Scientist: The target is a polymerase beta nucleotidyltransferase domain-containing protein from the Parcubacteria group, and the binder is a nanobody.

Target sequence: MTLEELKYKTKPVFDKYRIKYAGVFGSFARGEEKKDSDMDIMIDYHRPFSLLDLIGLENALKDLLQKKVDIVTENGASKYMKSGMLKDLKVFYGSR

Starting nanobody: QVQLQESGGGLVQPGGSLRLSCAASGSTSGISERGWYRQAPGKQREQVATIYNDGEIYYADSVKGRFTISRDNAKNTVYLQMNSLKPEDTAVYYCNAVYFSRGFTTSYSWGQGTQVTVSS

The predicted pose of the binder on its target:
Amino acid sequence: MTLEELKYKTKPVFDKYRIKYAGVFGSFARGEEKKDSDMDIMIDYHRPFSLLDLIGLENALKDLLQKKVDIVTENGASKYMKSGMLKDLKVFYGSR
Amino acid sequence: QVQLQESGGGLVQPGGSLRLSCAASGSTSGISERGWYRQAPGKQREQVATIYNDGEIYYADSVKGRFTISRDNAKNTVYLQMNSLKPEDTAVYYCNAVYFSRGFTTSYSWGQGTQVTVSS
């Protein structure tokens, strides 16, 4: 799946959950994903955004993409680990 | 691997007050937010209050001005001060934590819940 396909498919879901941006990182972003690799997605959102919204977003993306999705929120990522994630980050929805 | 334990629930008359506590244990250094949710019989769980790691606080409209969320970082404990309680506040109250775990994944935990009953 290309980033353009990912962008097109996921836009309605991200619009629904009022997401500011979404980007891929990790093996998918580097083109190194394996057959059963989870998709790593970093997001930021407009508040309010509850844990129930996060769970709903995860489920919606899992169903849409037919694969496991690991979500990291920008505010949740520690500053010590964020630089590595941002190095590979490819934004496909919204803008940082 | 964050474990949460609520306490402080009980039976109280309308207009009364309760203070809920939620102690966190385990790997607590990665917690990005703590909050309180509630679930009344036959209803879906709903957000009550959340405190984010940047200090911003959210309250549901139904509890604004009556409930106050706070935290004591030394005790890894979050509180919900509930004043001017109404029968509509009757529910099981759950605390939560959202945290960043190794492997670049946002994770979450729920407590076991504590019953709050507001009745004359």

Numbering is sequential along each chain, with no antibody scheme. How does the nanobody sit?

Colleague: All structures and binding effects here are computed, not measured. The nanobody's framework residues Tyr37 and Trp110, with Tyr108 of CDR3, cover a hydrophobic helical patch formed by the target's Leu51, Leu52 and Ile55. Also in CDR3, Thr106 pairs backbone to backbone with the target's strand at Ile71, while Phe100 and Phe104 lie against target Met81 and Met85. CDR2 meets a target loop, where Arg47 forms salt bridges with the nanobody's Asp54 and Glu56.

Scientist: Does the CDR3 edit F104E favour or disfavour binding?

Colleague: Neither, by prediction. Phe104 packs against target Met81 and Met85, and glutamate keeps only Met81, so the ring seems dispensable in this setting. The starting design remains the current lead.

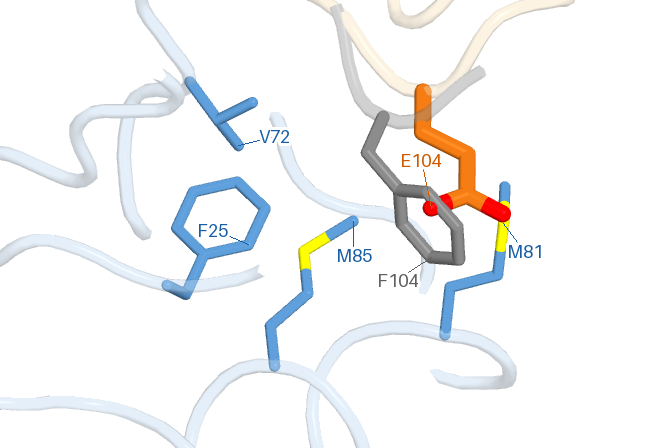
F104E beside target Met81 and Met85, with the old side chain gray, the new one orange and target residues blue. The close-ups each come from a single predicted structure, whose polar contacts are dashed; a bond that most other predictions lack is treated as absent in the text.

Scientist: Should Y52D and D54W, both in CDR2, be carried forward?

Colleague: No; they are predicted to undermine binding. Tyr52 rests on target Arg47 and hydrogen-bonds to the backbone of target Phe49, while aspartate makes no lasting contact. Trp54 gives up the Arg47 salt bridge and only grazes target Asn75. Either edit could be responsible.

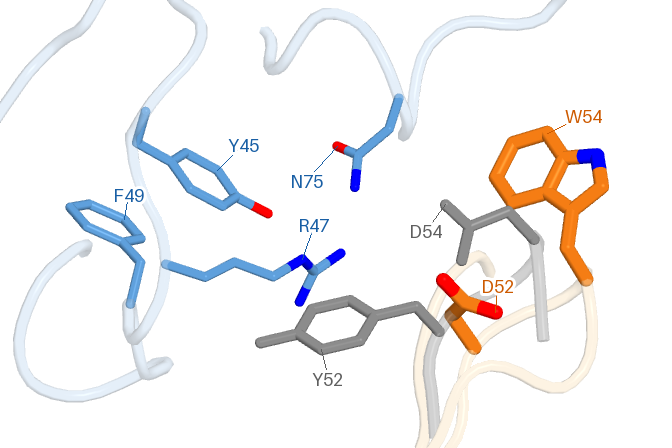
Y52D and D54W with target Arg47, Phe49 and Asn75.

Scientist: Could E33F in CDR1, together with Y108M, weaken the interaction?

Colleague: Yes, the predicted weakening is large, so both are dropped. Glu33 hardly reaches target Tyr45, whereas phenylalanine packs against it and target Phe49, Ser50 and Leu51. Met108 keeps tyrosine's partners, target Leu51 and Ile55. These contacts don't explain the loss.

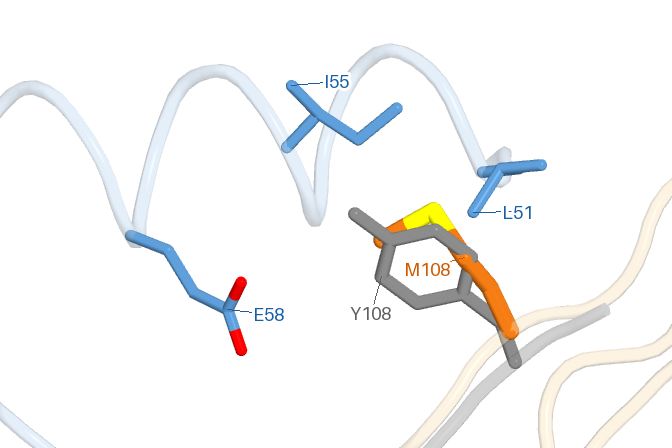
Y108M with target Leu51, Ile55 and Glu58.

Scientist: What happens to binding in the F100M variant?

Colleague: It is predicted to go up, making this the current lead. Phe100 touches target Val72, Ala77, Met81 and Met85. Methionine keeps Ala77 and reaches target Tyr80, and the nanobody's Phe104 shifts from Met81 to Tyr80 too. A flexible hydrophobic chain may fit this helical surface better than a rigid ring.

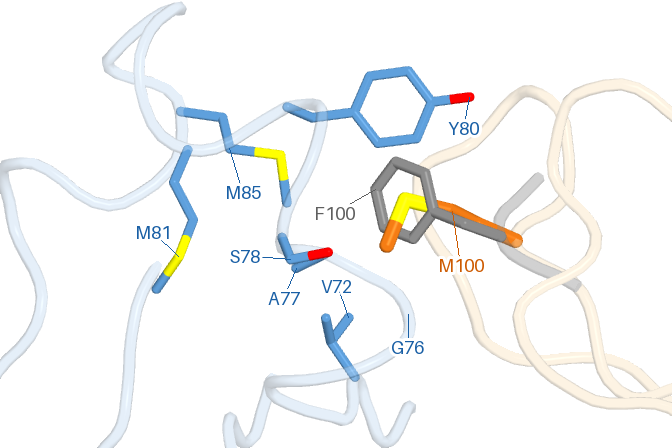
F100M among target Val72, Ala77, Tyr80, Met81 and Met85.

Scientist: Comment on whether Y108G favours binding.

Colleague: It strongly disfavours predicted binding, and the current lead stands. Tyrosine covers target Leu51 and Ile55, while glycine, with no side chain, merely brushes Leu51. That probably leaves part of the hydrophobic patch unburied.

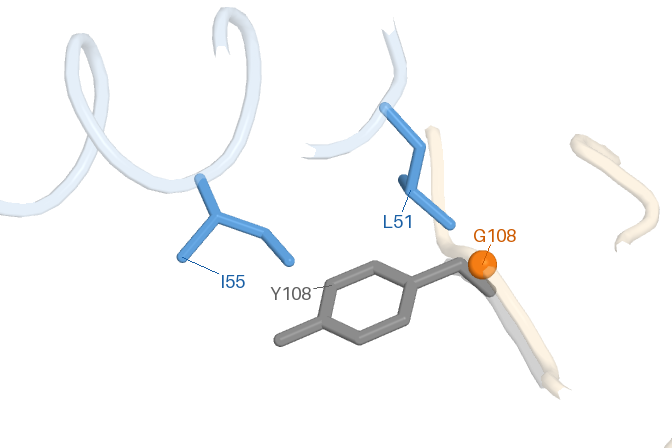
Y108G with target Leu51 and Ile55.

Scientist: Should Y52S go into the next round?

Colleague: No; it lowers predicted binding. Serine loses tyrosine's packing against target Arg47, and the nanobody's Asp54 loses its salt bridge to that residue. The ring may help position the arginine for its acidic partners.

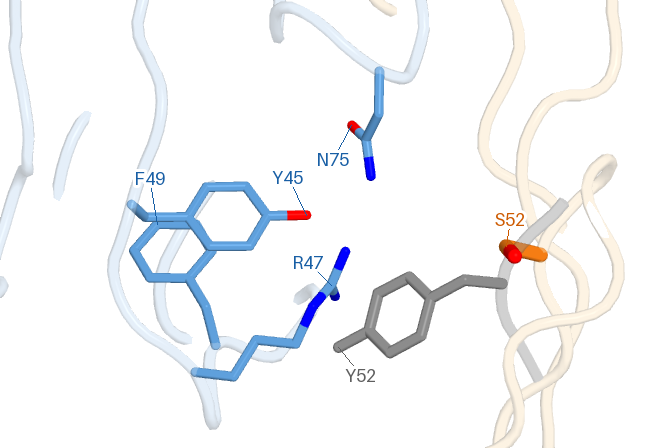
Y52S with target Tyr45, Arg47 and Phe49.

Scientist: Could Y58K, in CDR2, weaken the interaction?

Colleague: Yes, severely in the prediction, so Tyr58 stays. Both side chains pack on target Pro48, so that contact alone doesn't explain it. Aromatic rings stack well on proline, and a positive charge may be unwelcome near target Arg47, but both reasons are conjecture.

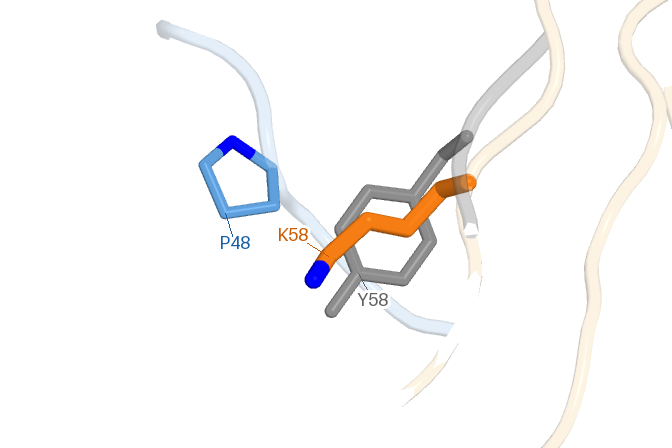
Y58K against target Pro48.

Scientist: What happens with V98Y and F104Y together in CDR3?

Colleague: Predicted binding goes down, and the pair is set aside. Val98 skims target Leu51 and Leu54; tyrosine packs on Leu54 and hydrogen-bonds to the backbone of target Ile71. Tyr104 keeps target Met85 and trades Tyr80 for Phe25 and Met81. Meanwhile, the nanobody's Thr106 loses its backbone pairing with Ile71, which may outweigh the added contacts.

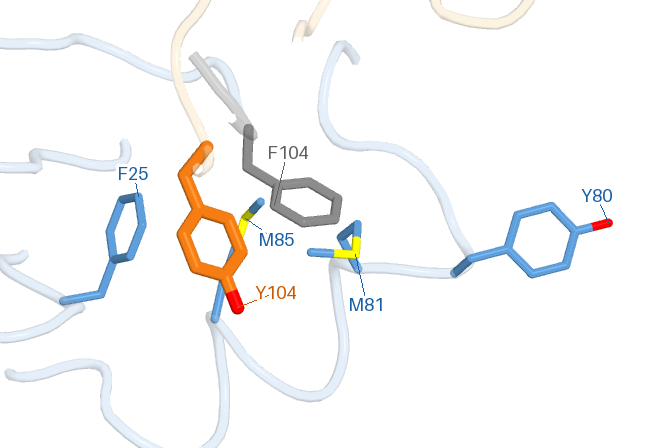
F104Y with target Phe25, Tyr80, Met81 and Met85.

Scientist: Do N53T and D54T in CDR2 favour or disfavour binding?

Colleague: They are expected to disfavour it, so neither is kept. Position 53 has no stable contact before or after. Thr54 exchanges the salt bridge with target Arg47 for a faint touch on target Asn75. That is the visible loss, though this round cannot separate the edits.

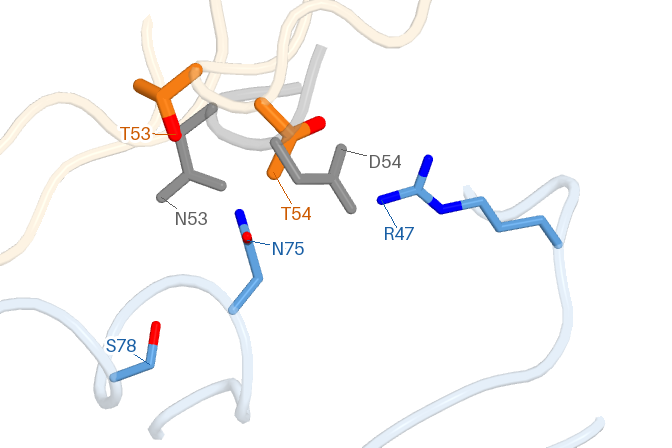
N53T and D54T with target Arg47, Asn75 and Ser78.

Scientist: Is G103A worth carrying forward?

Colleague: It's optional; predicted binding is unaffected. Neither glycine nor alanine at this CDR3 position holds a contact with the target, and the loop apparently tolerates a methyl group. The current lead keeps glycine.

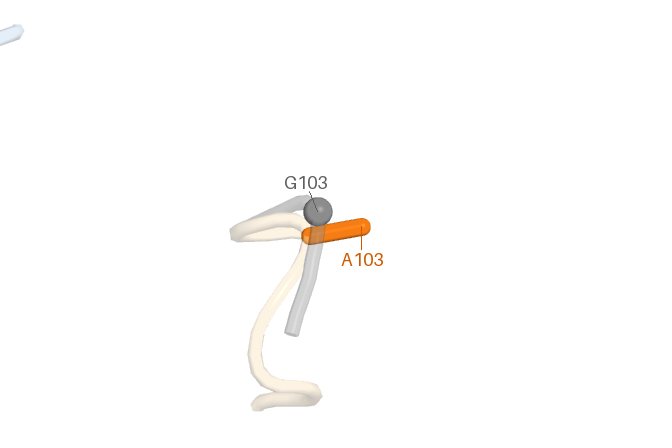
G103A, with no target residue close enough to be drawn.

Scientist: Could S32L in CDR1, combined with Y108W, weaken the interaction?

Colleague: Unlikely; the pair is predicted to strengthen it and becomes the current lead. Leu32 replaces serine's backbone hydrogen bond to target Asn75 with packing on target Gly76. Trp108 keeps target Leu51 and Ile55 and extends to Leu54 and Glu58. The larger ring plausibly buries more of that helix, but this round alone can't assign credit.

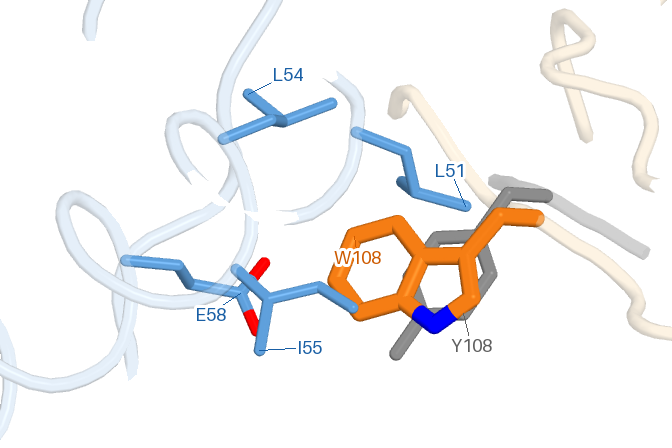
Y108W with target Leu51, Leu54, Ile55 and Glu58.

Scientist: What happens to binding with G30I in CDR1 plus T106Q?

Colleague: It is predicted to fall sharply, so both are discarded. Ile30 packs on target Tyr80, which glycine scarcely reaches, but the nanobody's Ser29 loses its backbone hydrogen bond there. Gln106 contacts target Val72 and Thr73 while forfeiting the pairing with Ile71. Threonine favours strand conformations, so disrupted pairing is a plausible cause, though Ile30 may contribute.

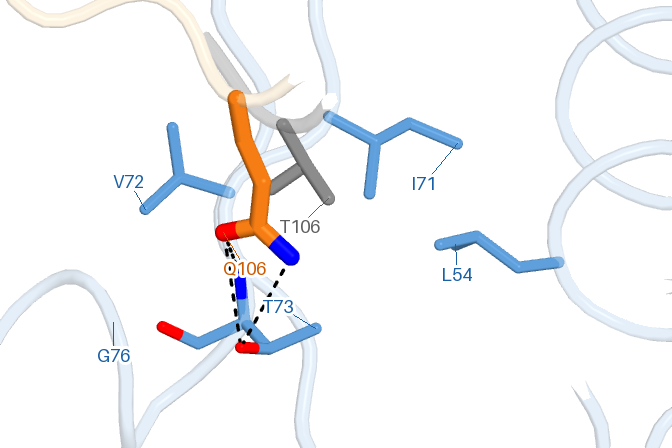
T106Q with target Ile71, Val72 and Thr73.

Scientist: Comment on whether Y52I favours binding.

Colleague: It heavily disfavours predicted binding, so Tyr52 stays. Isoleucine only grazes target Arg47, and the salt bridge from the nanobody's Asp54 disappears, as it does with serine. Hydrophobicity alone seems insufficient; a flat ring probably suits the arginine's planar charged group.

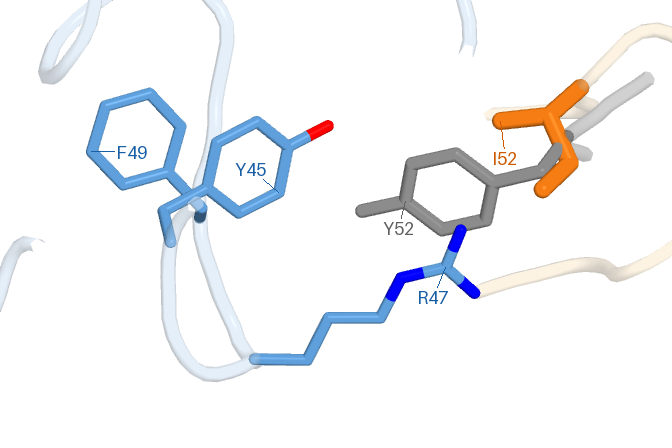
Y52I with target Tyr45, Arg47 and Phe49.

Scientist: Should D54R and the CDR3 edit T105A go into the next round?

Colleague: They're optional; predicted binding is about the same, and the current lead is unchanged. Ala105 packs on target Asp70, as threonine does. Arg54 loses the salt bridge to target Arg47 but hydrogen-bonds to target Ser78. That may compensate, and it cautions against treating this salt bridge as essential.

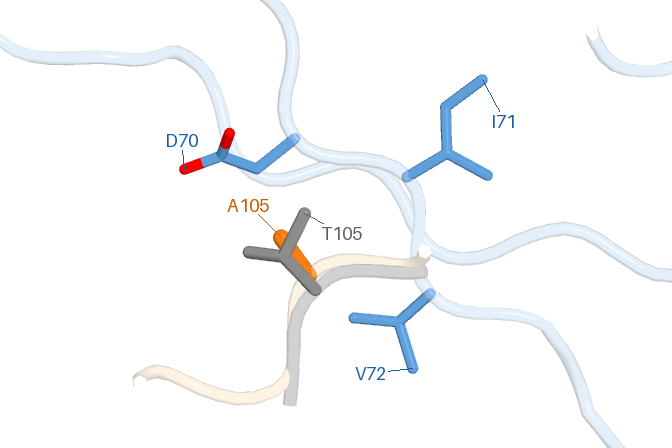
T105A with target Asp70, Ile71 and Val72.

Scientist: Could F104L with T105P weaken the interaction?

Colleague: Yes, that is the prediction, and neither is kept. Leucine loses phenylalanine's contacts with target Tyr80, Met81 and Met85, while Pro105 still touches target Asp70. The nanobody's Arg102 also comes near target Lys82, a like charge. Since glutamate is tolerated at 104 in the starting design, proline may be reshaping the loop, but the cause is unresolved.

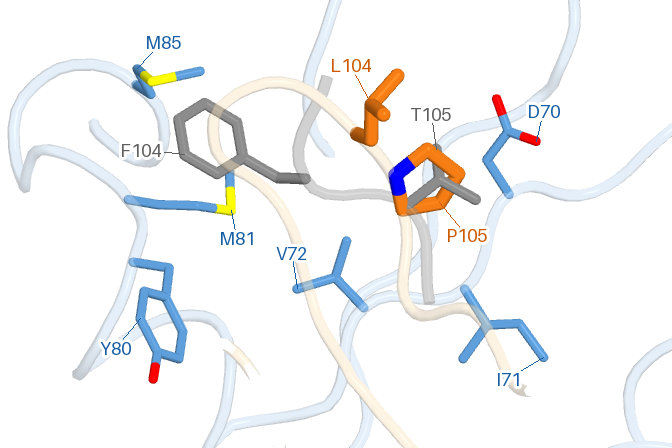
F104L and T105P with target Asp70, Tyr80, Met81 and Met85.

Scientist: What happens to binding with the reversion L32S?

Colleague: It is expected to stay put. Serine gives up packing on target Gly76 and regains the backbone hydrogen bond to target Asn75. This suggests Trp108 supplies the predicted gain from S32L and Y108W. The current lead retains Leu32.

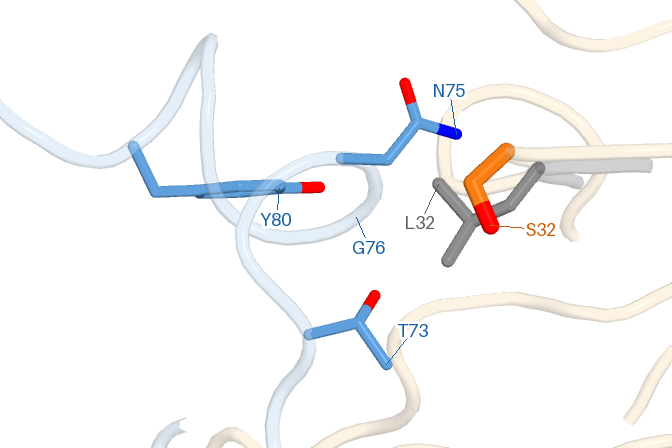
L32S with target Asn75, Gly76 and Tyr80.

Scientist: Do S29L in CDR1 and V98L favour or disfavour binding?

Colleague: They disfavour it in the prediction and are left out. Leu29 keeps serine's backbone hydrogen bond to target Tyr80, and Leu98, like valine, only skims target Leu51 and Leu54. The contacts offer no explanation.

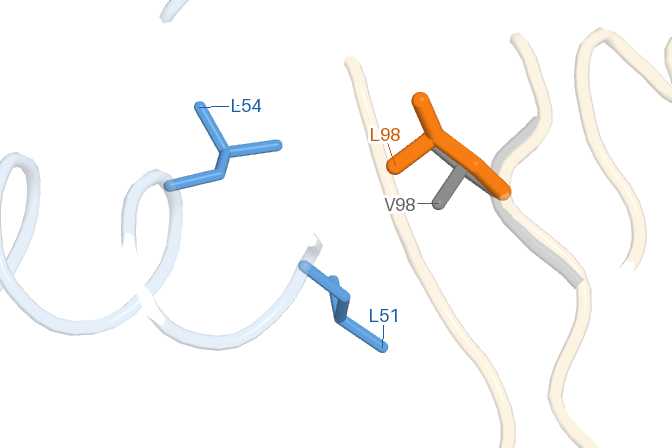
V98L with target Leu51 and Leu54.

Scientist: Should N53D and F104Y be carried forward together?

Colleague: Yes; they boost predicted binding and give a new current lead. Asn53 lies at the edge of contact with target Asn75 and Lys79. Aspartate packs against both, hydrogen-bonds to Asn75 and forms salt bridges with target Arg47 and Lys79. Tyr104 keeps target Met81 and Met85 but loses Tyr80. An acid between two positive charges is an appealing explanation, though neither edit is tested alone.

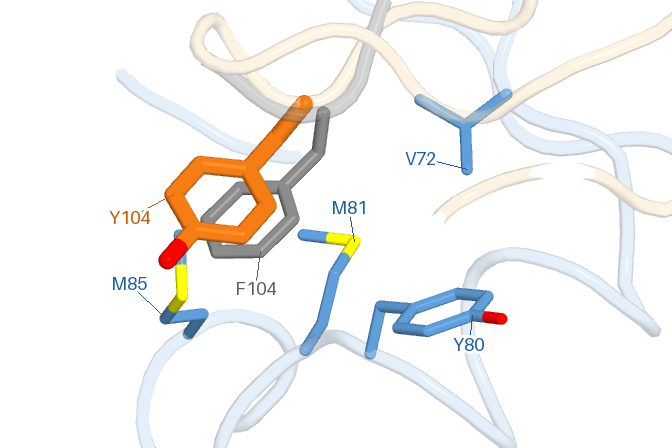
F104Y with target Tyr80, Met81 and Met85.

Scientist: Which design is best overall?

Colleague: That one, carrying S32L, N53D, F100M, F104Y and Y108W. It is predicted to bind far better than the start, with a confidently modelled interface.

Final nanobody: QVQLQESGGGLVQPGGSLRLSCAASGSTSGILERGWYRQAPGKQREQVATIYDDGEIYYADSVKGRFTISRDNAKNTVYLQMNSLKPEDTAVYYCNAVYMSRGYTTSWSWGQGTQVTVSS

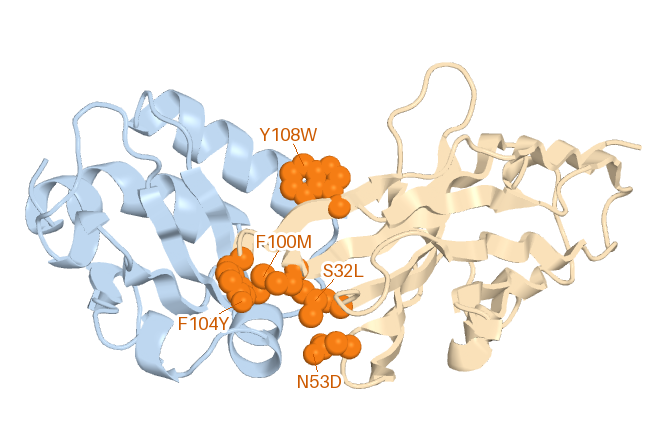
The final complex, with the target pale blue, the nanobody pale orange and side chains that differ from the start as orange spheres.

Scientist: What does this target want from a binder?

Colleague: The predictions favour broad hydrophobic cover over the target's Leu51, Leu52, Leu54 and Ile55, supplied by a large aromatic at nanobody position 108, preferably tryptophan, alongside Tyr37 and Trp110. They favour methionine over phenylalanine at 100, next to target Tyr80, and designs in which Thr106 stays paired with the target's strand at Ile71.

In CDR2, they favour Tyr52 against target Arg47 and Tyr58 against target Pro48. The best design also surrounds Arg47 with acids, including Asp53, which reaches target Lys79 as well. Nanobody positions 32 and 103 look tolerant of the edits tried, and 54, 104 and 105 accept some changes.

The predictions argue against removing the ring at 52, placing lysine at 58 or shrinking 108 to glycine. Designs with a larger residue at 98 or glutamine at 106 also fare worse, though always alongside another edit. Extra contacts alone do not ensure better predicted binding, especially when the backbone pairing is lost.